The target is an SgcJ/EcaC family oxidoreductase from Actinomycetes, with this sequence: MTTTLSWGNASEILAAAGVPDNPEYYAHFSDPNVQAVLTIPLRVQKVWEANDAKGWADIFTEDGGALVEDRQLVGRAAIQAYMEEAFQRFPFKGSRVTGSTLFVNFITDDVALLVTNGGTLVGGQTELPPEQEVRNTWVIVRRAEGELSLFSHQSSPIKG

The site lies mostly on the target's loops, and facing it is a helical minibinder of 87 residues, which starts as: MTVKEVNEVRAEAYSALYKIFKKAGSKEVLELMQKVVDKFEELLEKGNAEEFKKLAKKLIAKLKDAFEKGKDNAENIAKILKEILGE

Folding the sequences together gives this model.
């Protein structure tokens, strides 16, 4: 299912967020609304690389949730508090996150399901080892054109 | 030459530690793991690349052996980490 609403322009969304543009991440999808959805993982990569717990939490809706270390964090405040501690220790401290898109599906005109493969790069790794790869499910909501937030981020191992 | 080799050893050692992290159900193991990471980062910061490589390769070999033999329980992993720390 596609959306009848404009979700915005990917490069403009990233510029407004202070995130460097990365067309290689999204430009192979022809639908500009899909490209807009894919700005969320790019915003996450930026704040994660900075170990920015507040920035990570602010990408979420107020009542959004994330699975981290097998803990279901609920709400922006809980996400921020947990990640402030987590970014001080291995493996999160100094890590980067990476991934690629499997698909985007618009559940409603203003809700998108994103599925990616990805994971956490530790120890200066430049490529993600297969045993570290996870499958991520992202629920992304559109409040207005170009105003996108993360409602849910859940990860599962692909191979244990 | 040594920069490339050091980076490869670091990546391999941290990948092995990450496998422990994903498996760990023990607070002691997680605390010891953090001490090992801190020790490795300190050695690298001080330019002690040879000592870093020695300890990191020892860690990789011992963890690989433990995983292959099914001796990767928290008690055995903690013993390996303490040995790397000199404890």
């Amino acid at each position: 299912m596609t959306t009848t609403l404009s979700w915005g322009n990917a490069s403009e969304i990233l510029a407004a967020a202070g995130v460097p543009d990365n067309p290689e991440y999204y430009a192979h999808f022809s639908d500009p609304n899909v490209q807009a959805v894919l700005t969320i993982p790019l915003r996450v990569q930026k704040v994660w690389e900075a170990n920015d717990a507040k920035g990570w939490a602010d990408i979420f809706t107020e009542d959004g949730g994330a699975l981290v270390e097998d803990r279901q964090l609920v709400g922006r405040a809980a996400i921020q508090a947990y990640m402030e501690e987590a970014f001080q220790r291995f493996p999160f401290k100094g890590s980067r996150v990476t991934g690629s898109t499997l698909f985007v599906n618009f559940i409603t005109d203003d809700v998108a399901l994103l599925v990616t493969n990805g994971g956490t790069l530790v120890g200066g790794q430049t490529e993600l080892p297969p045993e570290q790869e996870v499958r991520n499910t992202w629920v992304i909501v559109r409040r207005a054109e170009g105003e996108l937030s993360l409602f849910s981020h859940q990860s599962s191992p692909i191979k244990g | 030459m040594t920069v490339k080799e050091v980076n490869e050893v670091r990546a391999e050692a941290y990948s092995a530690l990450y496998k422990i992290f994903k498996k760990a159900g023990s607070k002691e193991v997680l605390e010891l793991m953090q001490k090992v990471v801190d020790k490795f980062e300190e050695l690298l910061e001080k330019g002690n690349a040879e000592e870093f490589k020695k300890l990191a390769k020892k860690l990789i070999a011992k963890l690989k052996d433990a995983f292959e033999k099914g001796k990767d329980n928290a008690e055995n992993i903690a013993k390996i980490l303490k040995e790397i720390l000199g404890e």

One target loop presents the hydrophobic run F90, P91 and F92, flanked by R89 and K93, with E69 nearby. Another runs from V122 through G123 and G124 to Q125, its glycines leaving the backbone accessible, and leads on to P129 and the helical Q132. From the binder's first helix, R10 and Y14 meet this glycine loop, S15 hydrogen-bonds to target Q132, Y18 spans both loops, and L17 and F21 lie against the hydrophobic run. The second helix gathers M33, Q34 and V37 around target F90.

All the structures, and every verdict on whether a mutation helps or harms binding, are computed rather than measured.

The first mutant, V37->I in the binder's second helix, is predicted to destabilize the complex severely. Valine rests against target F90, whereas with isoleucine the binder cannot be placed reliably, so there are no new contacts to inspect. One possibility is that the space beside the ring has no room for an extra carbon.

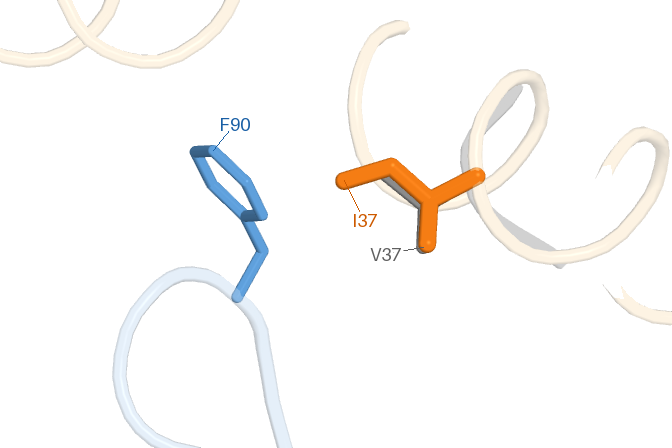
V37->I beside target F90, with the old side chain in gray, the new one in orange and the target in blue. Dashes in these pictures mark polar contacts in a single prediction; only those that persist from model to model count as bonds in the text.

With L17->F in the first helix, predicted binding is greatly reduced. Both side chains contact target F90, but the neighbors rearrange: binder Y18 loses target P91, binder F21 trades target F92 for F90, and binder S15 moves its hydrogen bond from target Q132 to Q125. The larger ring probably shifts how the helix sits.

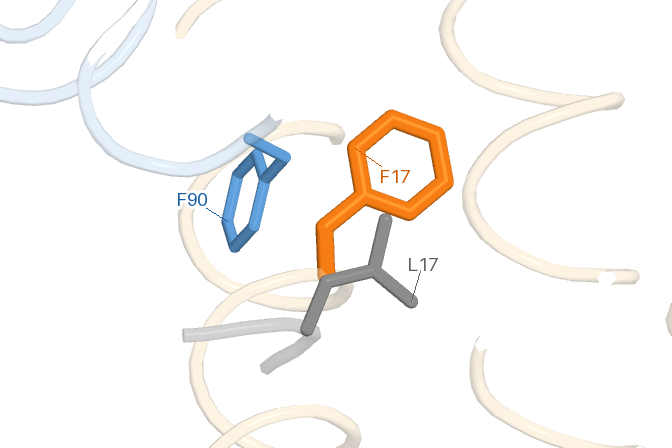
L17->F, shown with target F90.

R10->S, earlier in the same helix, reduces predicted binding. Arginine lies against target G123 and hydrogen-bonds to its backbone, while serine only grazes that residue and seems too short to replace either interaction. The starting design is still the running best.

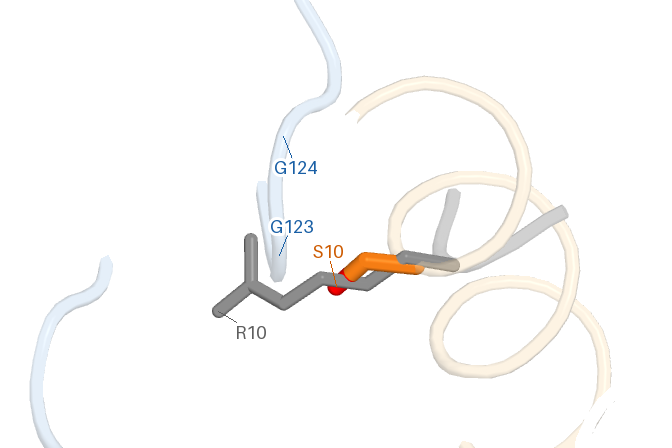
R10->S, shown with target G123 and G124.

Combining R10->H, Y14->S and N48->Q improves predicted binding. Histidine gives up the arginine's hydrogen bond but lies against target G124 as well as G123. S14 loses the tyrosine's contact with target F90, keeps V122 and G123, and hydrogen-bonds to the G123 backbone. Binder A11 now meets target G124 and Q125, while binder S15 loses its bond to target Q132. Position 48, in a binder loop, has no lasting contact either way. A small polar residue at 14 may let the helix settle closer to the glycine loop, though no mutation can be credited alone. All three carry forward in the new running best.

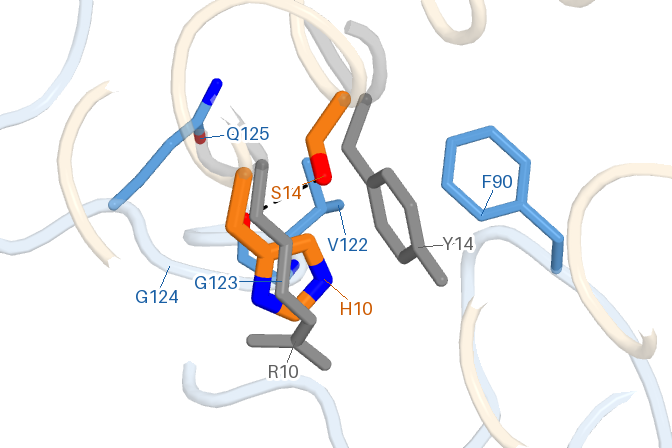
Y14->S and R10->H, with target F90 and V122 through Q125.

S14->K is predicted to destabilize this complex substantially. Lysine still hydrogen-bonds to the target G123 backbone, and it exchanges V122 for F90. However, binder H10 loses both target glycines and binder Q34 loses target R89, even as binder K19 picks up target E131. The hydrogen bond alone appears insufficient, perhaps because a long side chain displaces the surrounding contacts.

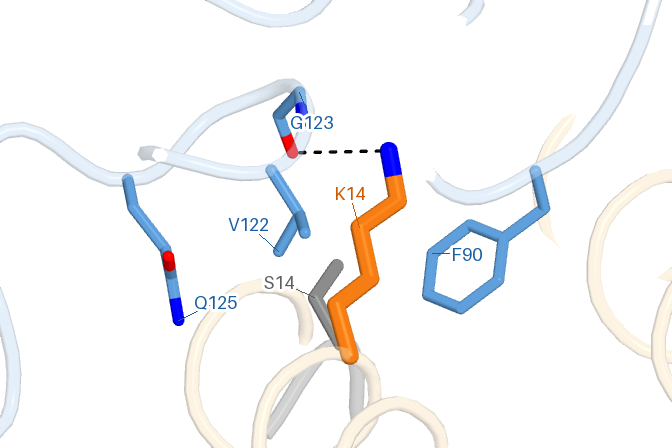
S14->K among target F90, V122, G123 and Q125.

Near the start of the first helix, N7->Y lowers predicted binding. Asparagine and tyrosine each only brush target G124, so the contacts do not explain the loss.

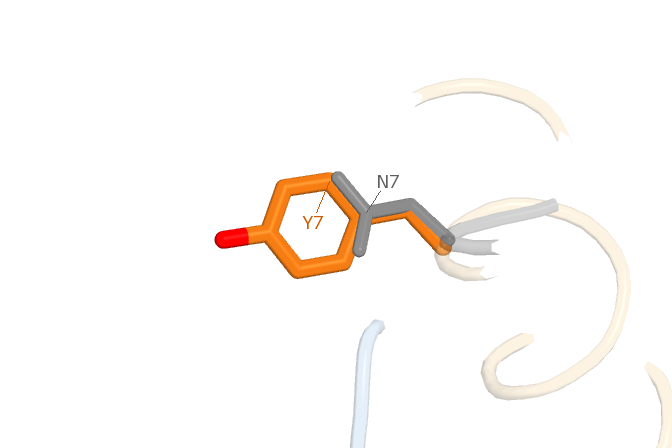
N7->Y, with no target residue near enough to be drawn.

The mutant carrying S15->N, F21->L and E41->R has much lower predicted binding. S15, which in the running best hydrogen-bonds to target Q125, becomes an asparagine that contacts target P129 and bonds to E131 and Q132. L21 keeps target P91 and gains F90 but loses E69 and F92, and R41 lacks the glutamate's faint contact with target K93. Binder K19 gains a salt bridge to target E131, while binder S14 loses its packing against target G123 and binder Y18 loses target V122. The new polar contacts may come at the expense of the central fit, but the mutations cannot be separated.

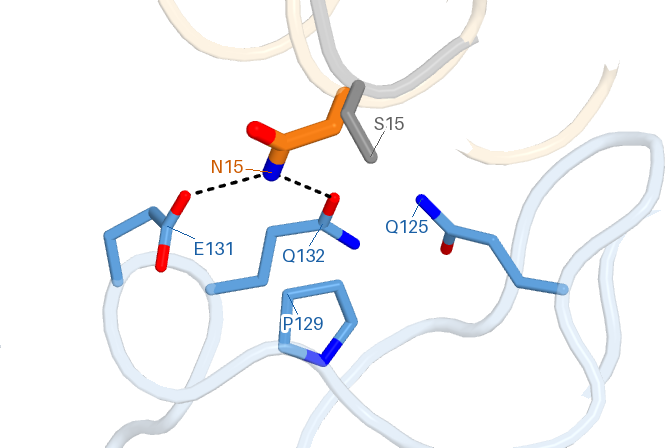
S15->N, with target Q125, P129, E131 and Q132.

Together, S14->F, S15->Y and I60->L are predicted to destabilize the complex strongly. F14 reaches target F90 but gives up V122 and the hydrogen bond to G123. Y15 leaves target Q125 to lie against P129 and Q132 and bond to E131, and binder H10 loses target G124. Position 60, in the third helix, stays out of the interface. Crowding near the glycine loop is a plausible cause, though an effect of L60 on the fold cannot be excluded.

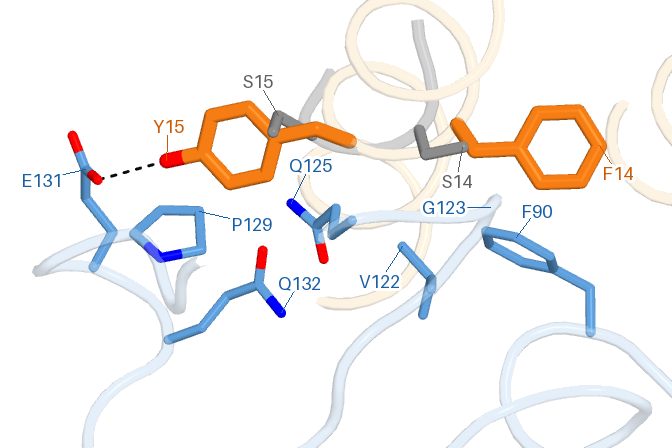
S15->Y and S14->F, with target residues including F90, G123, Q125, P129 and E131.

S14->I on its own sharply reduces predicted binding. Isoleucine contacts target V122 and Q125 but has no hydroxyl to offer the G123 backbone. Binder H10 loses target G123, and binder A11 loses target G124 and Q125. On the other loop, binder F21 gains target F90, and binder L30 gains target R89 and F90. This suggests that the branched side chain tips the binder away from the glycines.

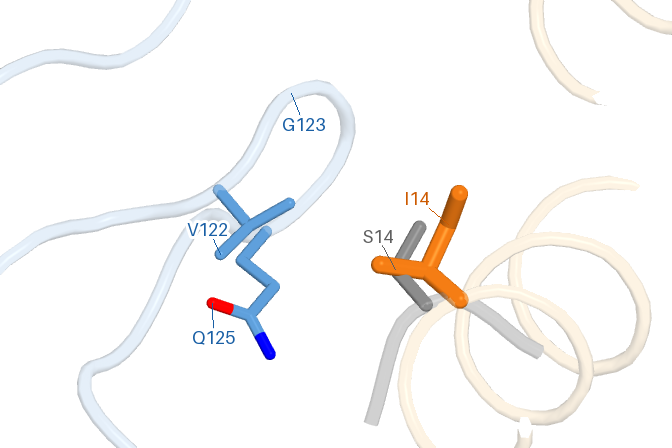
S14->I beside target V122, G123 and Q125.

For N7->I with S14->A and E41->Q, predicted binding is also far lower. A14 touches target G124 instead of V122 and G123, without the hydrogen bond. I7 only skims target G124 and T126, and Q41 loses the marginal contact with target K93. Binder H10 and A11 shed the same contacts as in the previous mutant, while binder F21 gains target F90 and binder Q34 gains target K93. Smallness alone may not suffice at 14, although alanine is not tested by itself.

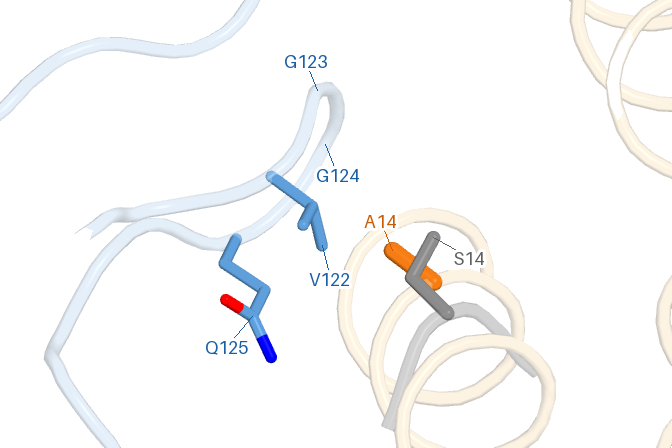
S14->A against the target loop from V122 to Q125.

H10->Y, S15->Y and K54->D together bring a large drop in predicted binding. Y10 covers the same target glycines as histidine, and position 54, in the third helix, has no persistent contact before or after. Y15 abandons the bond to target Q125 for packing against P129, E131 and Q132, while binder Y18 loses target V122 and binder F21 gains target F90. Larger residues at 15 repeatedly reach toward target E131 in poorer mutants, but always alongside other mutations.

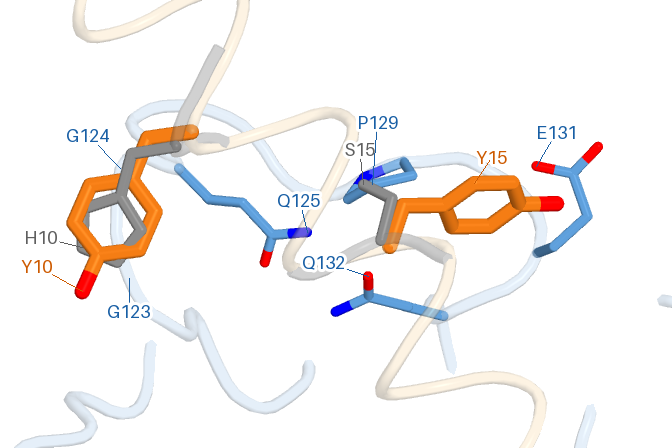
S15->Y and H10->Y, with target G123, G124, Q125, P129, E131 and Q132.

F21->Y, toward the end of the first helix, is predicted to stabilize the complex. The ring keeps its contacts with target E69 and P91 and loses F92, and the side chain now hydrogen-bonds to E69. A carboxylate is a good acceptor for a phenolic hydroxyl, so the gain likely comes from giving it a partner while retaining the ring against the proline. Y21 joins the running best.

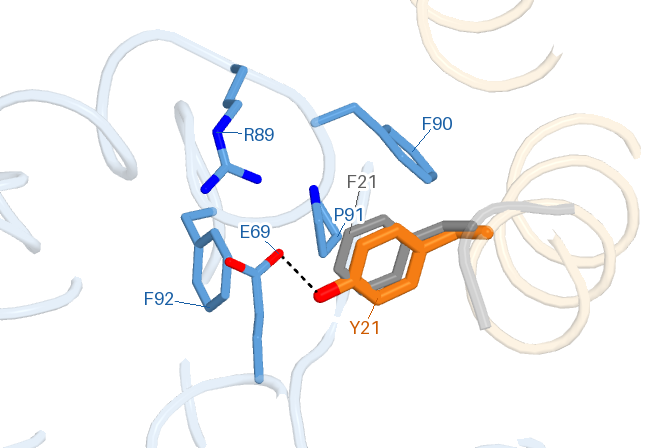
F21->Y, with target E69 and R89 through F92.

A16->P leaves predicted binding essentially unchanged. Neither residue engages the target, although a backbone-to-backbone hydrogen bond appears between binder A11 and target G123. Proline usually strains the middle of a helix, so this tolerance deserves caution. The mutation is not kept.

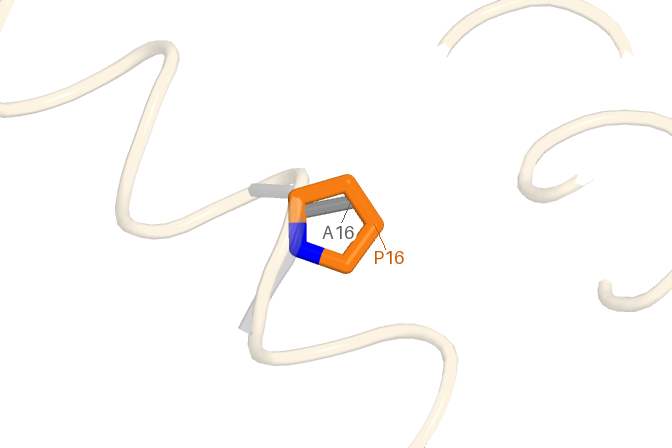
A16->P, with no target residue close enough to show.

Predicted binding falls steeply with H10->K, S14->Y and Y18->H. K10 retains target G123 but not G124, and Y14 regains target F90 while losing the backbone hydrogen bond. H18 meets the same target residues as Y18 does in the running best: F90, P91, V122 and Q132. The salt bridge that the running best has between binder E41 and target K93 also disappears. A poorer fit to the glycine loop could account for this, leaving the effect of H18 unresolved.

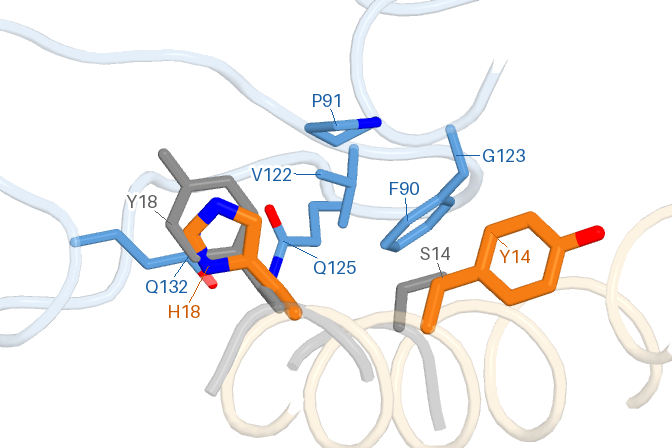
Y18->H and S14->Y, with target F90, P91, V122, G123, Q125 and Q132.

With N7->Q, predicted binding is about the same. The longer amide rests against target G124, which asparagine hardly reaches, but this peripheral contact appears to add little. The running best keeps N7.

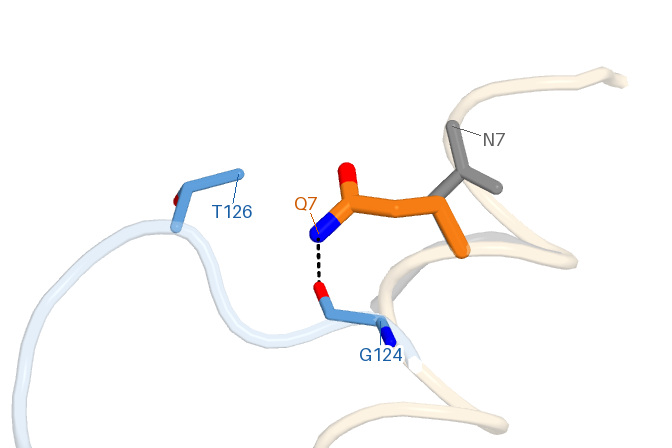
N7->Q near target G124 and T126.

Y21->K is predicted to destabilize the complex greatly. Lysine still contacts target P91 and replaces the hydrogen bond to E69 with a salt bridge, but it also brings its positive charge close to target R89. That repulsion and the loss of the ring probably outweigh the ion pair.

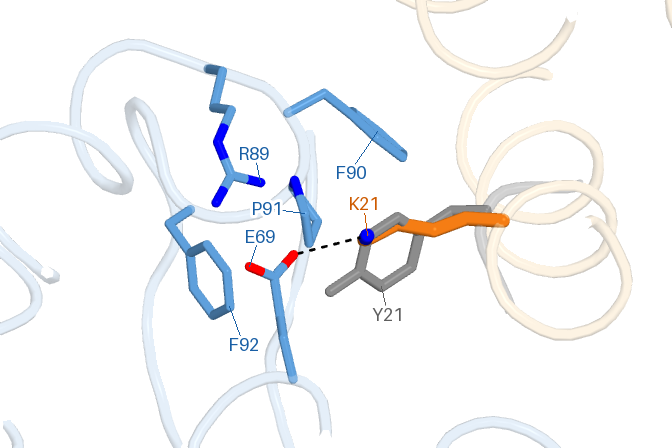
Y21->K, with target E69 and R89 through F92.

The combination of H10->D, S14->A and Q34->Y reduces predicted binding by a wide margin. D10 makes only a glancing contact with target G124, and A14 keeps target V122 but loses G123 and its hydrogen bond. Y34 preserves the glutamine's contact with target R89 and its bond to the F90 backbone, and adds packing against F90. The loosened hold on the glycine loop seems the likelier cause, though Y34 may contribute.

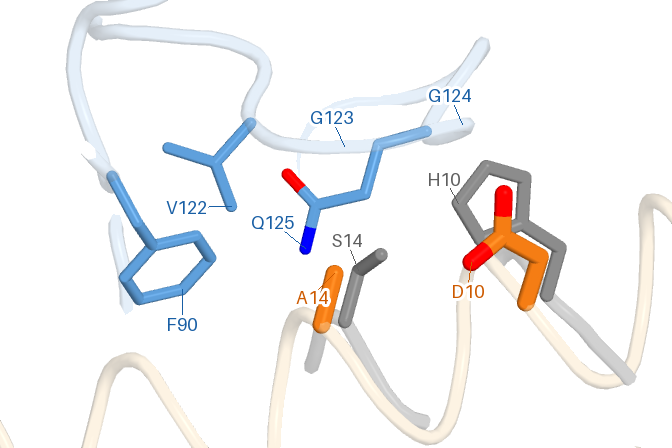
S14->A and H10->D, with target F90 and V122 through Q125.

The best design overall carries R10->H, Y14->S, F21->Y and N48->Q. Its predicted binding is greatly improved over the start, and its interface is modelled with confidence. Its sequence is: MTVKEVNEVHAEASSALYKIYKKAGSKEVLELMQKVVDKFEELLEKGQAEEFKKLAKKLIAKLKDAFEKGKDNAENIAKILKEILGE

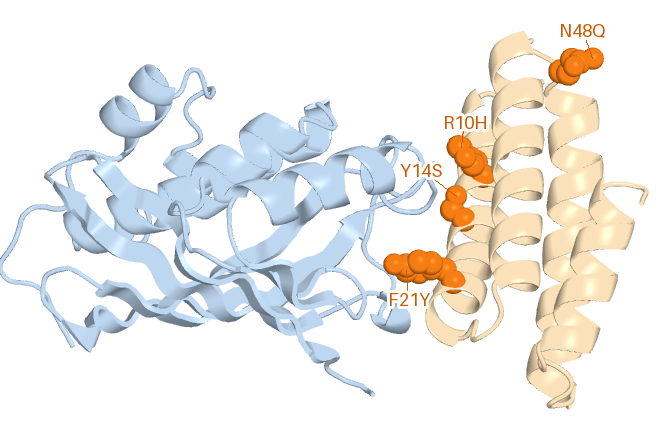
The whole final complex, with the target in pale blue, the binder in pale orange and the side chains that differ from the start as orange spheres.

Against the target's glycine loop, the predictions favor a close fit to the backbone. Binder position 14 does best as a small hydrogen-bonding serine, with a residue large enough to cover the glycines at 10, here histidine, and with A11 and S15 meeting target Q125. Around target F90, they favor retaining the binder's L17 and V37, accompanied by M33 and the backbone hydrogen bond from Q34. Binder Y18 bridges the loops and binder E41 pairs with target K93, though neither is tested alone. At binder position 21, the preference is for an aromatic ring that rests on target P91 and offers a neutral hydrogen bond to E69.

The predictions argue against extra bulk at binder positions 17 and 37, long or branched residues at 14, serine at 10, tyrosine at 7, and a positive charge at 21 beside target R89. More tentatively, they disfavor enlarging position 15 to reach target E131 at the cost of contacts with the glycine loop.